# Nanobody substitutions at the surface of a DUF433 protein

A helix-borne tryptophan is the most distinctive residue of this site on the target, a bacterial DUF433 domain-containing protein. The site also presents methionines, arginines and several acidic side chains. All structures and binding outcomes here are computational predictions, and none has been measured.

Target sequence: MSKLPVISEHICMTPGVCGGKPRIAGHRIKVQDIVIWYEEMGLSPDEIVSRHPTITLADVYAALTYYYDNFQEIRKAILEDDRLETEMRSSLSS

Starting nanobody (VHH): QVQLQESGGGLVQAGGSLRLSCAASGFTVSDYRIGWYRQAPGKEREFVAAIIGRHPRGYADSVKGRFTISRDNAKNTVYLQMNSLKPEDTAVYYCAARDLLIIDAPVYWGQGTQVTVSS

Folding the sequences together gives this model.
Amino acid sequence: MSKLPVISEHICMTPGVCGGKPRIAGHRIKVQDIVIWYEEMGLSPDEIVSRHPTITLADVYAALTYYYDNFQEIRKAILEDDRLETEMRSSLSS
Amino acid sequence: QVQLQESGGGLVQAGGSLRLSCAASGFTVSDYRIGWYRQAPGKEREFVAAIIGRHPRGYADSVKGRFTISRDNAKNTVYLQMNSLKPEDTAVYYCAARDLLIIDAPVYWGQGTQVTVSS
């Protein structure tokens, strides 16, 4: 009997890695990164894999599935990162 | 190498308009999050506006309805149209870019352009 694929084989959360945020297993690519590339930059899943060939189409679709199942969580994380980038200073005046 | 050059700043009367340009070289603006930030004398740098792809990502509350961010991919340039300018908009305006396709990419900053709004 073949084992059914499960989302947990593609998406994981690890304390101390990417802030504990959902990511593609084995990679530092977060679910929210996939969402930005897909929804905001308009990249297809094939284009995403072409630019990040170490991940698979299955990884990309798992990330999107996780996003649609956890829509408010992921949208909140994207907005939080925008706020933190605005507030975190780089060496602008140096 | 990645470079950003702001232009279009100057002195303008309150109620007036300016259009800032952020010309990019060494990268394609469509692959980057491009943002405008400003810093008034003695104050911390603050976010103004950002764009990803063809769509504005967000605006600071203080500029909503008055400022518009846009991009021209053919010229590899991002614009900030500033209307109904107020003295409190006086600042050095910086554009900043981060490659969204590189995880934890560094932020590249321009040198800034001065905007002065007289009352």
């Amino acid at each position: 009997m073949s084992k059914l694929p499960v989302i947990s084989e593609h998406i994981c959360m690890t304390p101390g890695v990417c802030g504990g945020k959902p990511r593609i297993a084995g990679h530092r690519i977060k679910v929210q990164d996939i969402v930005i590339w897909y929804e905001e930059m308009g990249l297809s899943p094939d284009e995403i894999v072409s630019r990040h060939p170490t991940i698979t189409l299955a990884d990309v679709y798992a990330a999107l599935t996780y996003y649609y199942d956890n829509f408010q969580e992921i949208r909140k994380a994207i907005l939080e990162d925008d706020r933190l980038e605005t507030e975190m200073r780089s060496s602008l005046s140096s | 190498q990645v470079q950003l050059q702001e232009s279009g700043g100057g002195l303008v009367q309150a109620g007036g308009s300016l259009r800032l340009s952020c010309a990019a070289s060494g990268f394609t603006v469509s692959d980057y999050r491009i943002g405008w930030y400003r810093q008034a004398p003695g104050k911390e740098r603050e976010f103004v506006a950002a764009i990803i792809g063809r769509h504005p990502r967000g605006y600071a509350d203080s500029v909503k309805g008055r400022f518009t961010i846009s991009r021209d991919n053919a010229k590899n340039t991002v614009y900030l149209q500033m209307n109904s300018l107020k003295p409190e908009d006086t600042a050095v305006y910086y554009c900043a870019a981060r490659d969204l396709l590189i995880i934890d990419a560094p932020v590249y900053w321009g040198q800034g352009t001065q905007v002065t709004v007289s009352s």

Numbering is sequential along each chain and follows no antibody scheme. In the starting model, the binder's CDR3 lays Leu100, Leu101 and Ile103 over the patch around target Trp37 and Met41. Binder Arg33, Arg57 and Arg98 form salt bridges among target Glu40, Asp82 and Glu85, while the framework rests against target Thr86 and Leu92. Each candidate adds a substitution to the running best and is compared with it.

## CDR2 and the acidic residues

The predicted binding call for R57K against the target is a gain. In CDR2, Arg57 pairs with target Glu40 and Asp82 but also lies near the positive charge of target Arg75. Lys57 keeps the Glu40 salt bridge and rests against Asp82 without that close approach, so reduced repulsion may explain the gain. Binder Arg33 also acquires a hydrogen bond to target Thr86. R57K is carried forward.

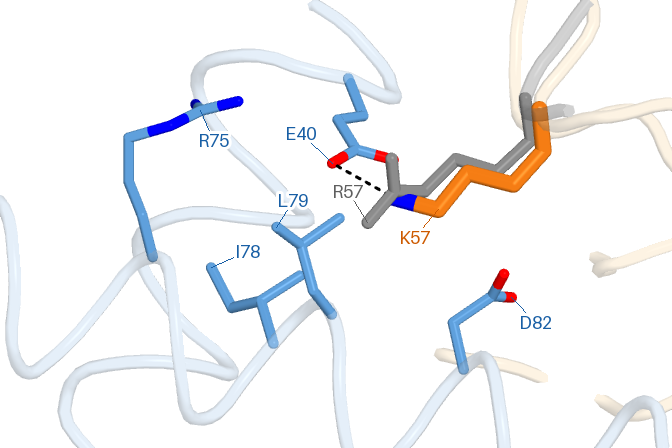
R57K is shown with the old side chain in gray, the new one in orange, and target residues including Glu40, Arg75 and Asp82 in blue. These views use one predicted model apiece and draw its polar contacts as dashes; the description keeps to bonds found in a majority of the models.

## CDR3 and its CDR2 flank

Judged against the running best, the V107Q variant's modelled hold on the target is firmer. Val107, in CDR3, has no persistent target contact, and Gln107 only grazes target Glu85. A polar amide may suit this acidic neighborhood, but so marginal a contact does not explain the gain. V107Q joins the running best.

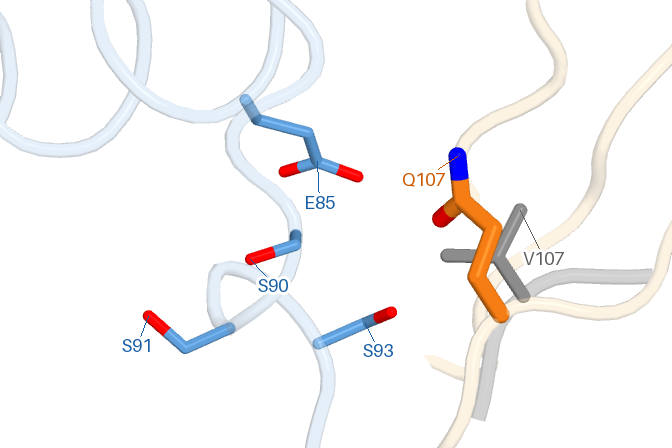
V107Q is shown with target Glu85, Ser90, Ser91 and Ser93.

Carrying I103E, the nanobody is predicted to be a far weaker binder than the running best. Ile103 of CDR3 lies against target Ile29, Asp33 and Trp37, whereas the glutamate variant cannot be placed reliably. A carboxylate is probably ill suited to a largely nonpolar surface that already holds an aspartate. Ile103 stays.

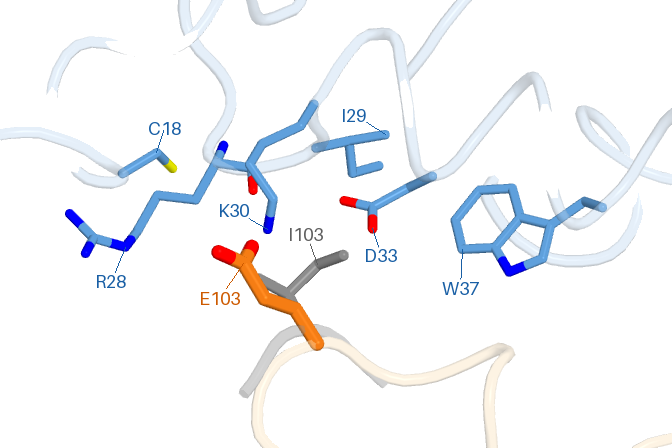
I103E appears with target Arg28, Ile29, Asp33 and Trp37.

For I52M, the computed effect on binding is about neutral. Ile52 in CDR2 touches target Glu40, and the longer methionine reaches target Ile36 as well. The added contact brings no evident benefit, perhaps because ordering a flexible side chain has its own cost. The running best keeps Ile52.

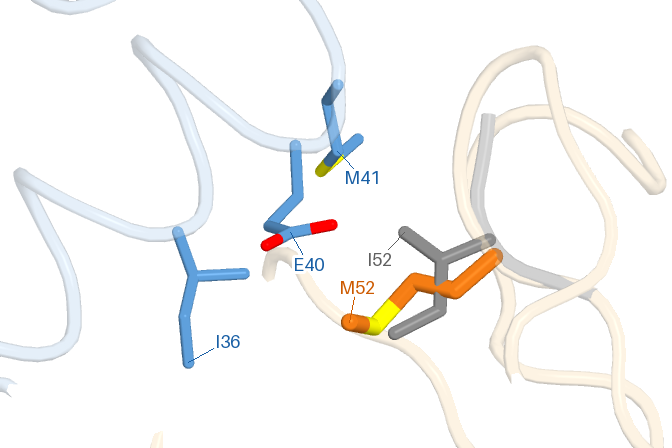
I52M is drawn beside target Ile36, Glu40 and Met41.

The predicted binding call for L100Q is a large loss. Leu100 in CDR3 makes a backbone hydrogen bond to target Trp37 and sets its side chain against target Met41. With glutamine, no dependable binding arrangement emerges, which suggests that a polar amide cannot reproduce the leucine's fit against the methionine. Leu100 is retained.

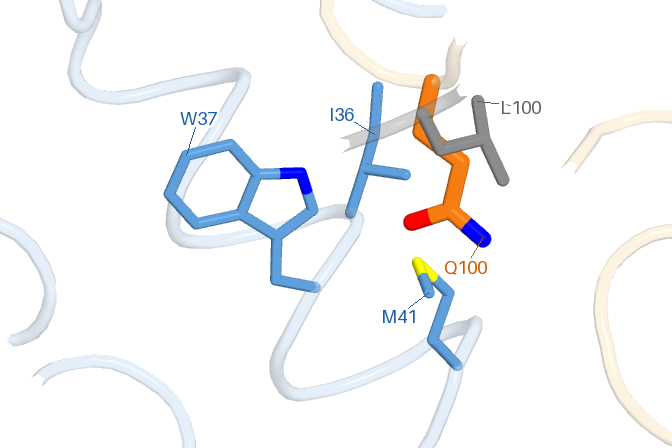
L100Q is laid onto the earlier design's pose, with target Ile36, Trp37 and Met41.

Relative to the running best, the L101W variant's predicted hold is looser. The neighboring CDR3 residue, Leu101, nestles against target Trp37, Met41 and Arg51 and makes a backbone hydrogen bond to target His52. The tryptophan variant adopts a different pose, with the new side chain touching target Met41, Leu43 and Arg51 but not Trp37 or His52. The indole may be too bulky for the original arrangement, and it is not kept.

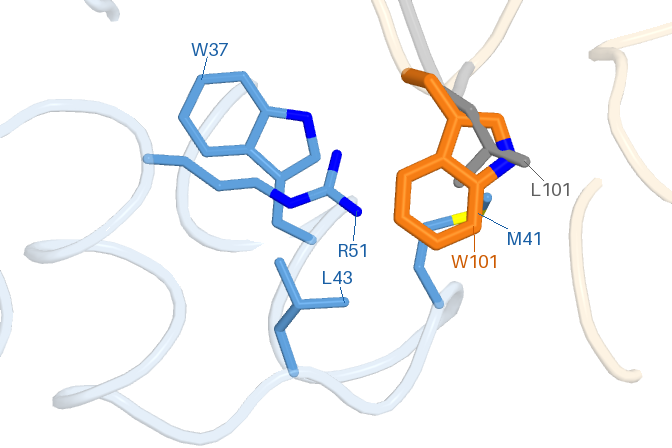
L101W is shown with the old binder laid onto the new pose, beside target Trp37, Met41, Leu43 and Arg51.

## Contacts around target Glu85 and Glu40

With A96Y, the nanobody is expected to bind more strongly than the running best. Ala96, at the base of CDR3, makes no lasting contact with the target. Tyrosine spans the gap, hydrogen bonding to target Glu85 and lying against both Glu85 and Met88. Its aromatic ring and polar tip plausibly suit this mixed surface. The running best becomes R57K+V107Q+A96Y.

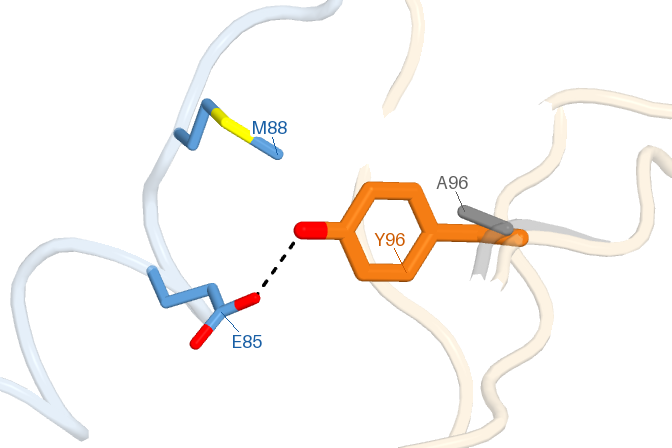
A96Y appears with target Glu85 and Met88.

The computed effect of R33Q on binding is strongly unfavorable. Arg33 in CDR1 forms salt bridges with target Asp82 and Glu85 and also lies along Glu85. Glutamine can donate hydrogen bonds but is shorter and uncharged, and the variant has no trustworthy pose. Loss of the guanidinium group between these acids is a likely cause. Arg33 remains.

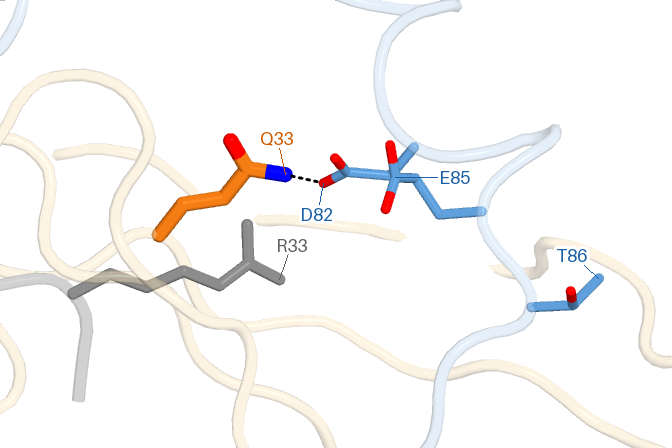
R33Q is drawn with target Asp82, Glu85 and Thr86.

For K57A, the predicted binding call is a large loss. Alanine gives up the lysine's salt bridge to target Glu40 and its contact with Asp82, and the pose shifts. Binder His55 now hydrogen bonds to Glu40 and binder Leu100 meets target Ile36, but the salt bridges from binder Asp31 to target Arg51 and from binder Arg33 to target Glu85 disappear. Lys57 thus appears to help align the wider interface, and it is kept.

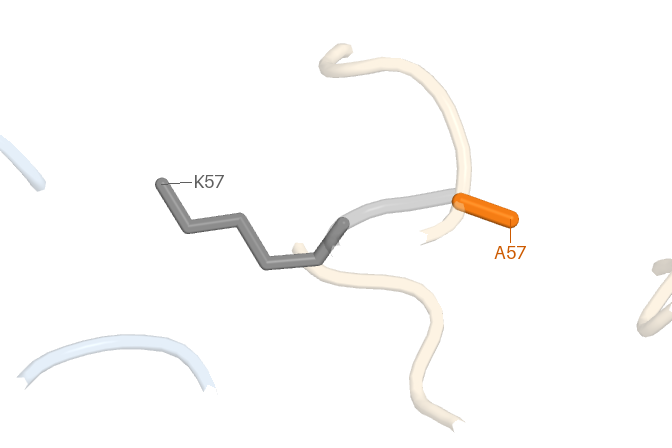
K57A is shown with the old binder laid onto the new pose and no target residue near enough to draw.

## The CDR loops across the site

Judged against the running best, the I103N variant's computed hold is looser. Asn103 makes a hydrogen bond to the backbone of target Arg28 but forfeits the isoleucine's packing against target Ile29 and Trp37. Together with I103E, this suggests that nonpolar contact is worth more here than a polar interaction. The substitution is dropped.

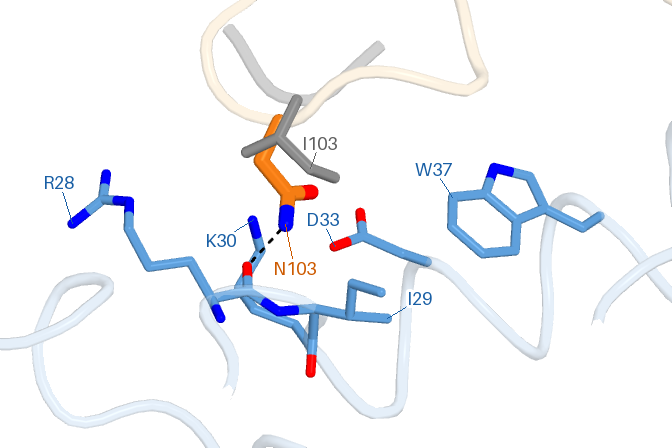
I103N appears with target Arg28, Ile29, Asp33 and Trp37.

Carrying R33T, the nanobody is predicted to bind far more weakly than the running best. The variant settles into no reliable pose. Short, neutral threonine presumably cannot replace the arginine's reach toward target Asp82 and Glu85 or its pairing with them. Arg33 is retained.

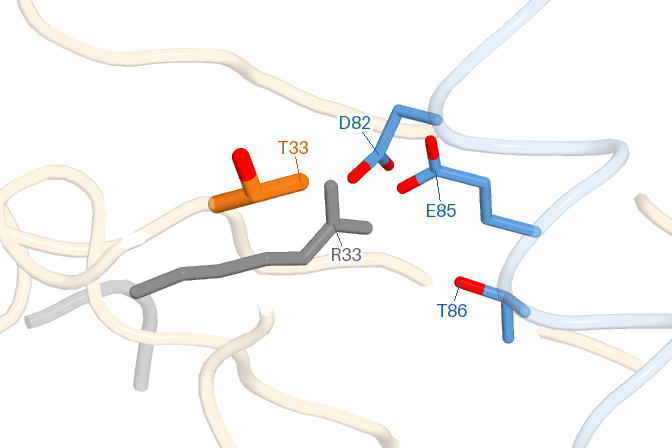
R33T is shown beside target Asp82, Glu85 and Thr86.

When K57N is evaluated for binding, the prediction is strongly unfavorable. Asparagine lacks the length and charge with which lysine engages target Glu40, and the complex cannot be modelled with confidence. As with alanine, the result points to a need for a long, positive side chain at this CDR2 position. Lys57 stays.

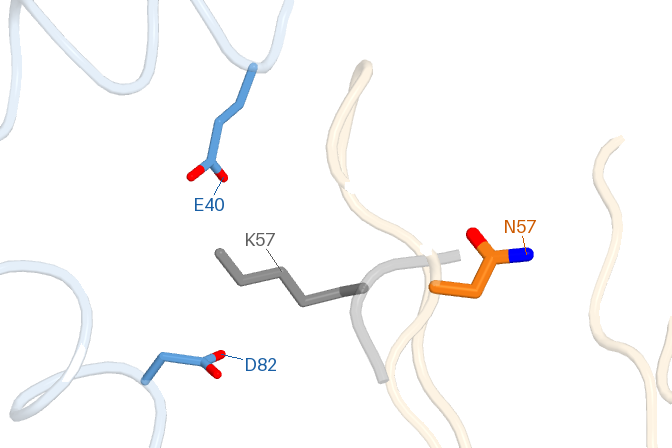
K57N is laid onto the earlier design's pose, with target Glu40 and Asp82.

## The CDR3 leucines at target Trp37 and Met41

The computed binding call for L101N is a loss. Asn101 hydrogen bonds to target Arg51, but the leucine's packing on target Trp37, Met41 and Arg51 is gone, along with the backbone bond to His52. The new polar contact apparently does not repay that cost, and the candidate is set aside.

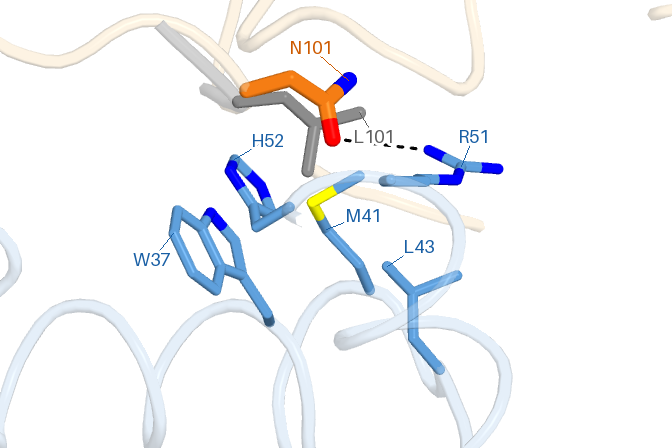
L101N is drawn with target Trp37, Met41, Arg51 and His52.

Compared with the running best, the L101D variant's modelled hold is looser. Asp101 forms a salt bridge with target Arg51 while surrendering the same leucine contacts. Even a complementary charge seems a poor exchange for covering the nonpolar patch, so Leu101 remains.

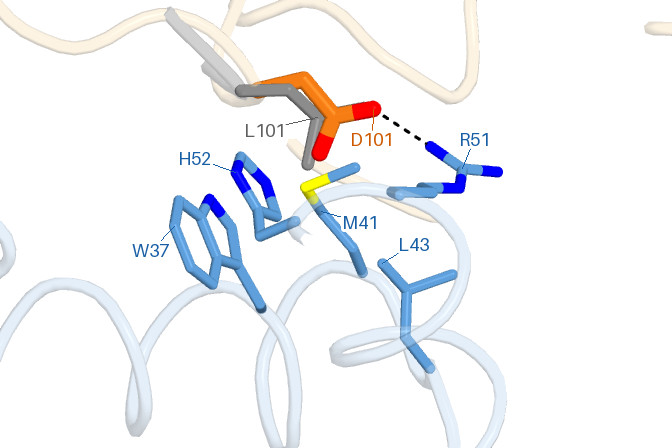
L101D appears with target Trp37, Met41, Arg51 and His52.

Carrying L100F, the nanobody is expected to be a far weaker binder than the running best. Leu100 engages target Trp37 and Met41, whereas the phenylalanine variant yields no credible placement. Since phenylalanine is also nonpolar, size and shape probably matter here as well as hydrophobicity. Leu100 is kept.

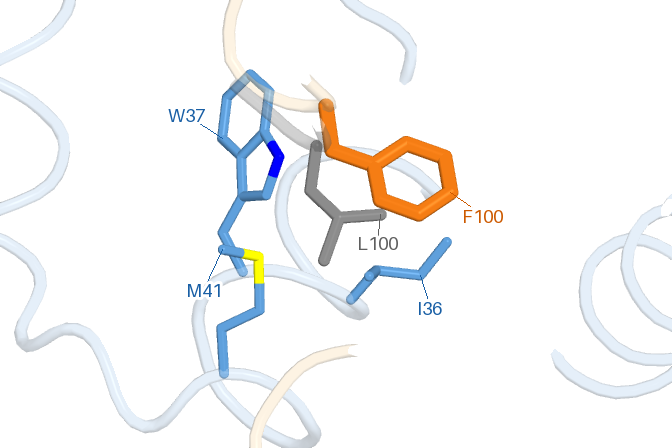
L100F is drawn with target Ile36, Trp37 and Met41.

When L101M is evaluated for binding, the predicted effect is about neutral. Met101 preserves the contacts with target Trp37, Met41, Arg51 and His52 and extends to Leu43, while binder Asp104 gains a salt bridge to target Arg28. A flexible nonpolar chain seems able to stand in for leucine, but the additions bring no clear advantage and L101M is not adopted.

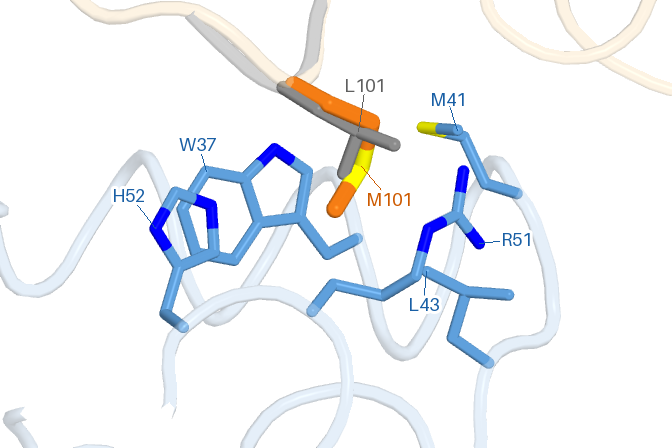
L101M is shown with target Trp37, Met41, Leu43, Arg51 and His52.

The modelled binding call for L100I is a loss. Isoleucine keeps both the backbone hydrogen bond to target Trp37 and the contact with target Met41, so the local contacts do not explain the result. Elsewhere, binder Ile52 loses its contact with target Glu40, a possible sign that branching nearer the backbone alters how the loops sit. Leu100 stays.

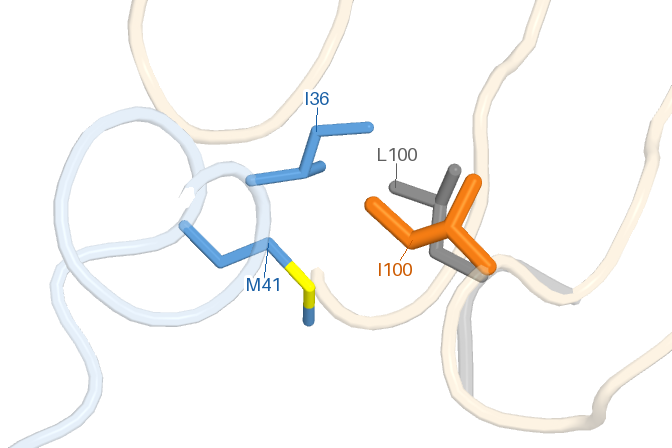
L100I appears beside target Ile36 and Met41.

## CDR1 at target Asp82 and Glu85

Judged against the running best, the R33K variant's predicted hold on the target is far looser. Lys33 retains the salt bridges to target Asp82 and Glu85 but no longer lies along Glu85 as arginine does. Binder Lys57 gains a salt bridge to target Asp82, while binder Tyr96 loses its contact with target Met88. Positive charge alone therefore seems insufficient. Taken with R33Q and R33T, the result suggests a need for arginine's flat guanidinium group, with its packing surface and multiple hydrogen bond donors. Arg33 is retained.

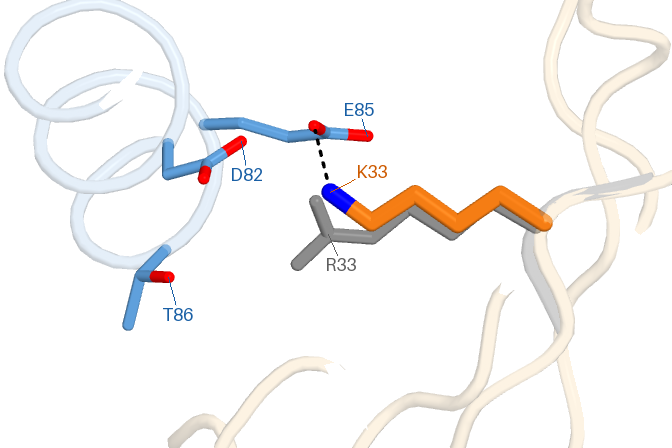
R33K is shown with target Asp82, Glu85 and Thr86.

## The whole interface

The best design overall is R57K+V107Q+A96Y. It is predicted to bind far better than the starting nanobody, although confidence in its modelled interface is only moderate.

Final nanobody: QVQLQESGGGLVQAGGSLRLSCAASGFTVSDYRIGWYRQAPGKEREFVAAIIGRHPKGYADSVKGRFTISRDNAKNTVYLQMNSLKPEDTAVYYCYARDLLIIDAPQYWGQGTQVTVSS

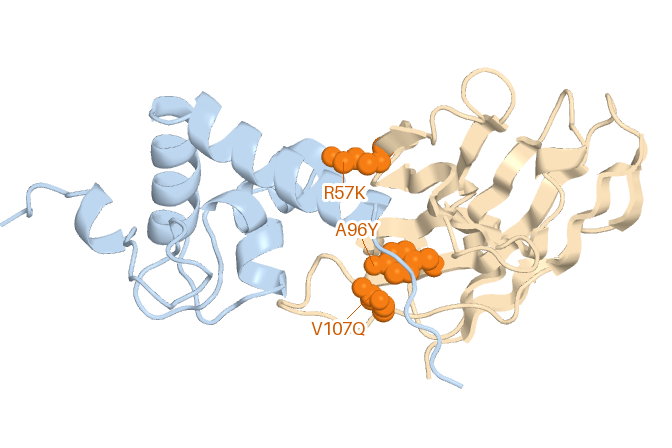
The final complex is shown with the target in pale blue, the binder in pale orange, and the side chains of R57K, V107Q and A96Y as orange spheres.

The predictions favor a binder that covers the patch around target Trp37 and Met41 with medium-sized nonpolar side chains. Binder position 100 prefers leucine even over isoleucine, position 101 accepts leucine or methionine, and position 103 prefers isoleucine to the polar alternatives tried. Aromatic bulk at 100 or 101 is disfavored, as are polar replacements at all three, even when they make a new hydrogen bond or salt bridge.

Against target Glu40, Asp82 and Glu85, the predictions favor specific long, positive side chains: arginine at binder position 33 and lysine at 57. Shorter neutral residues fare poorly at both, and the two basic residues are not interchangeable. Tyrosine at binder position 96 is favored, plausibly because it reaches target Glu85 and Met88, and glutamine at 107 helps for reasons the contacts leave unclear.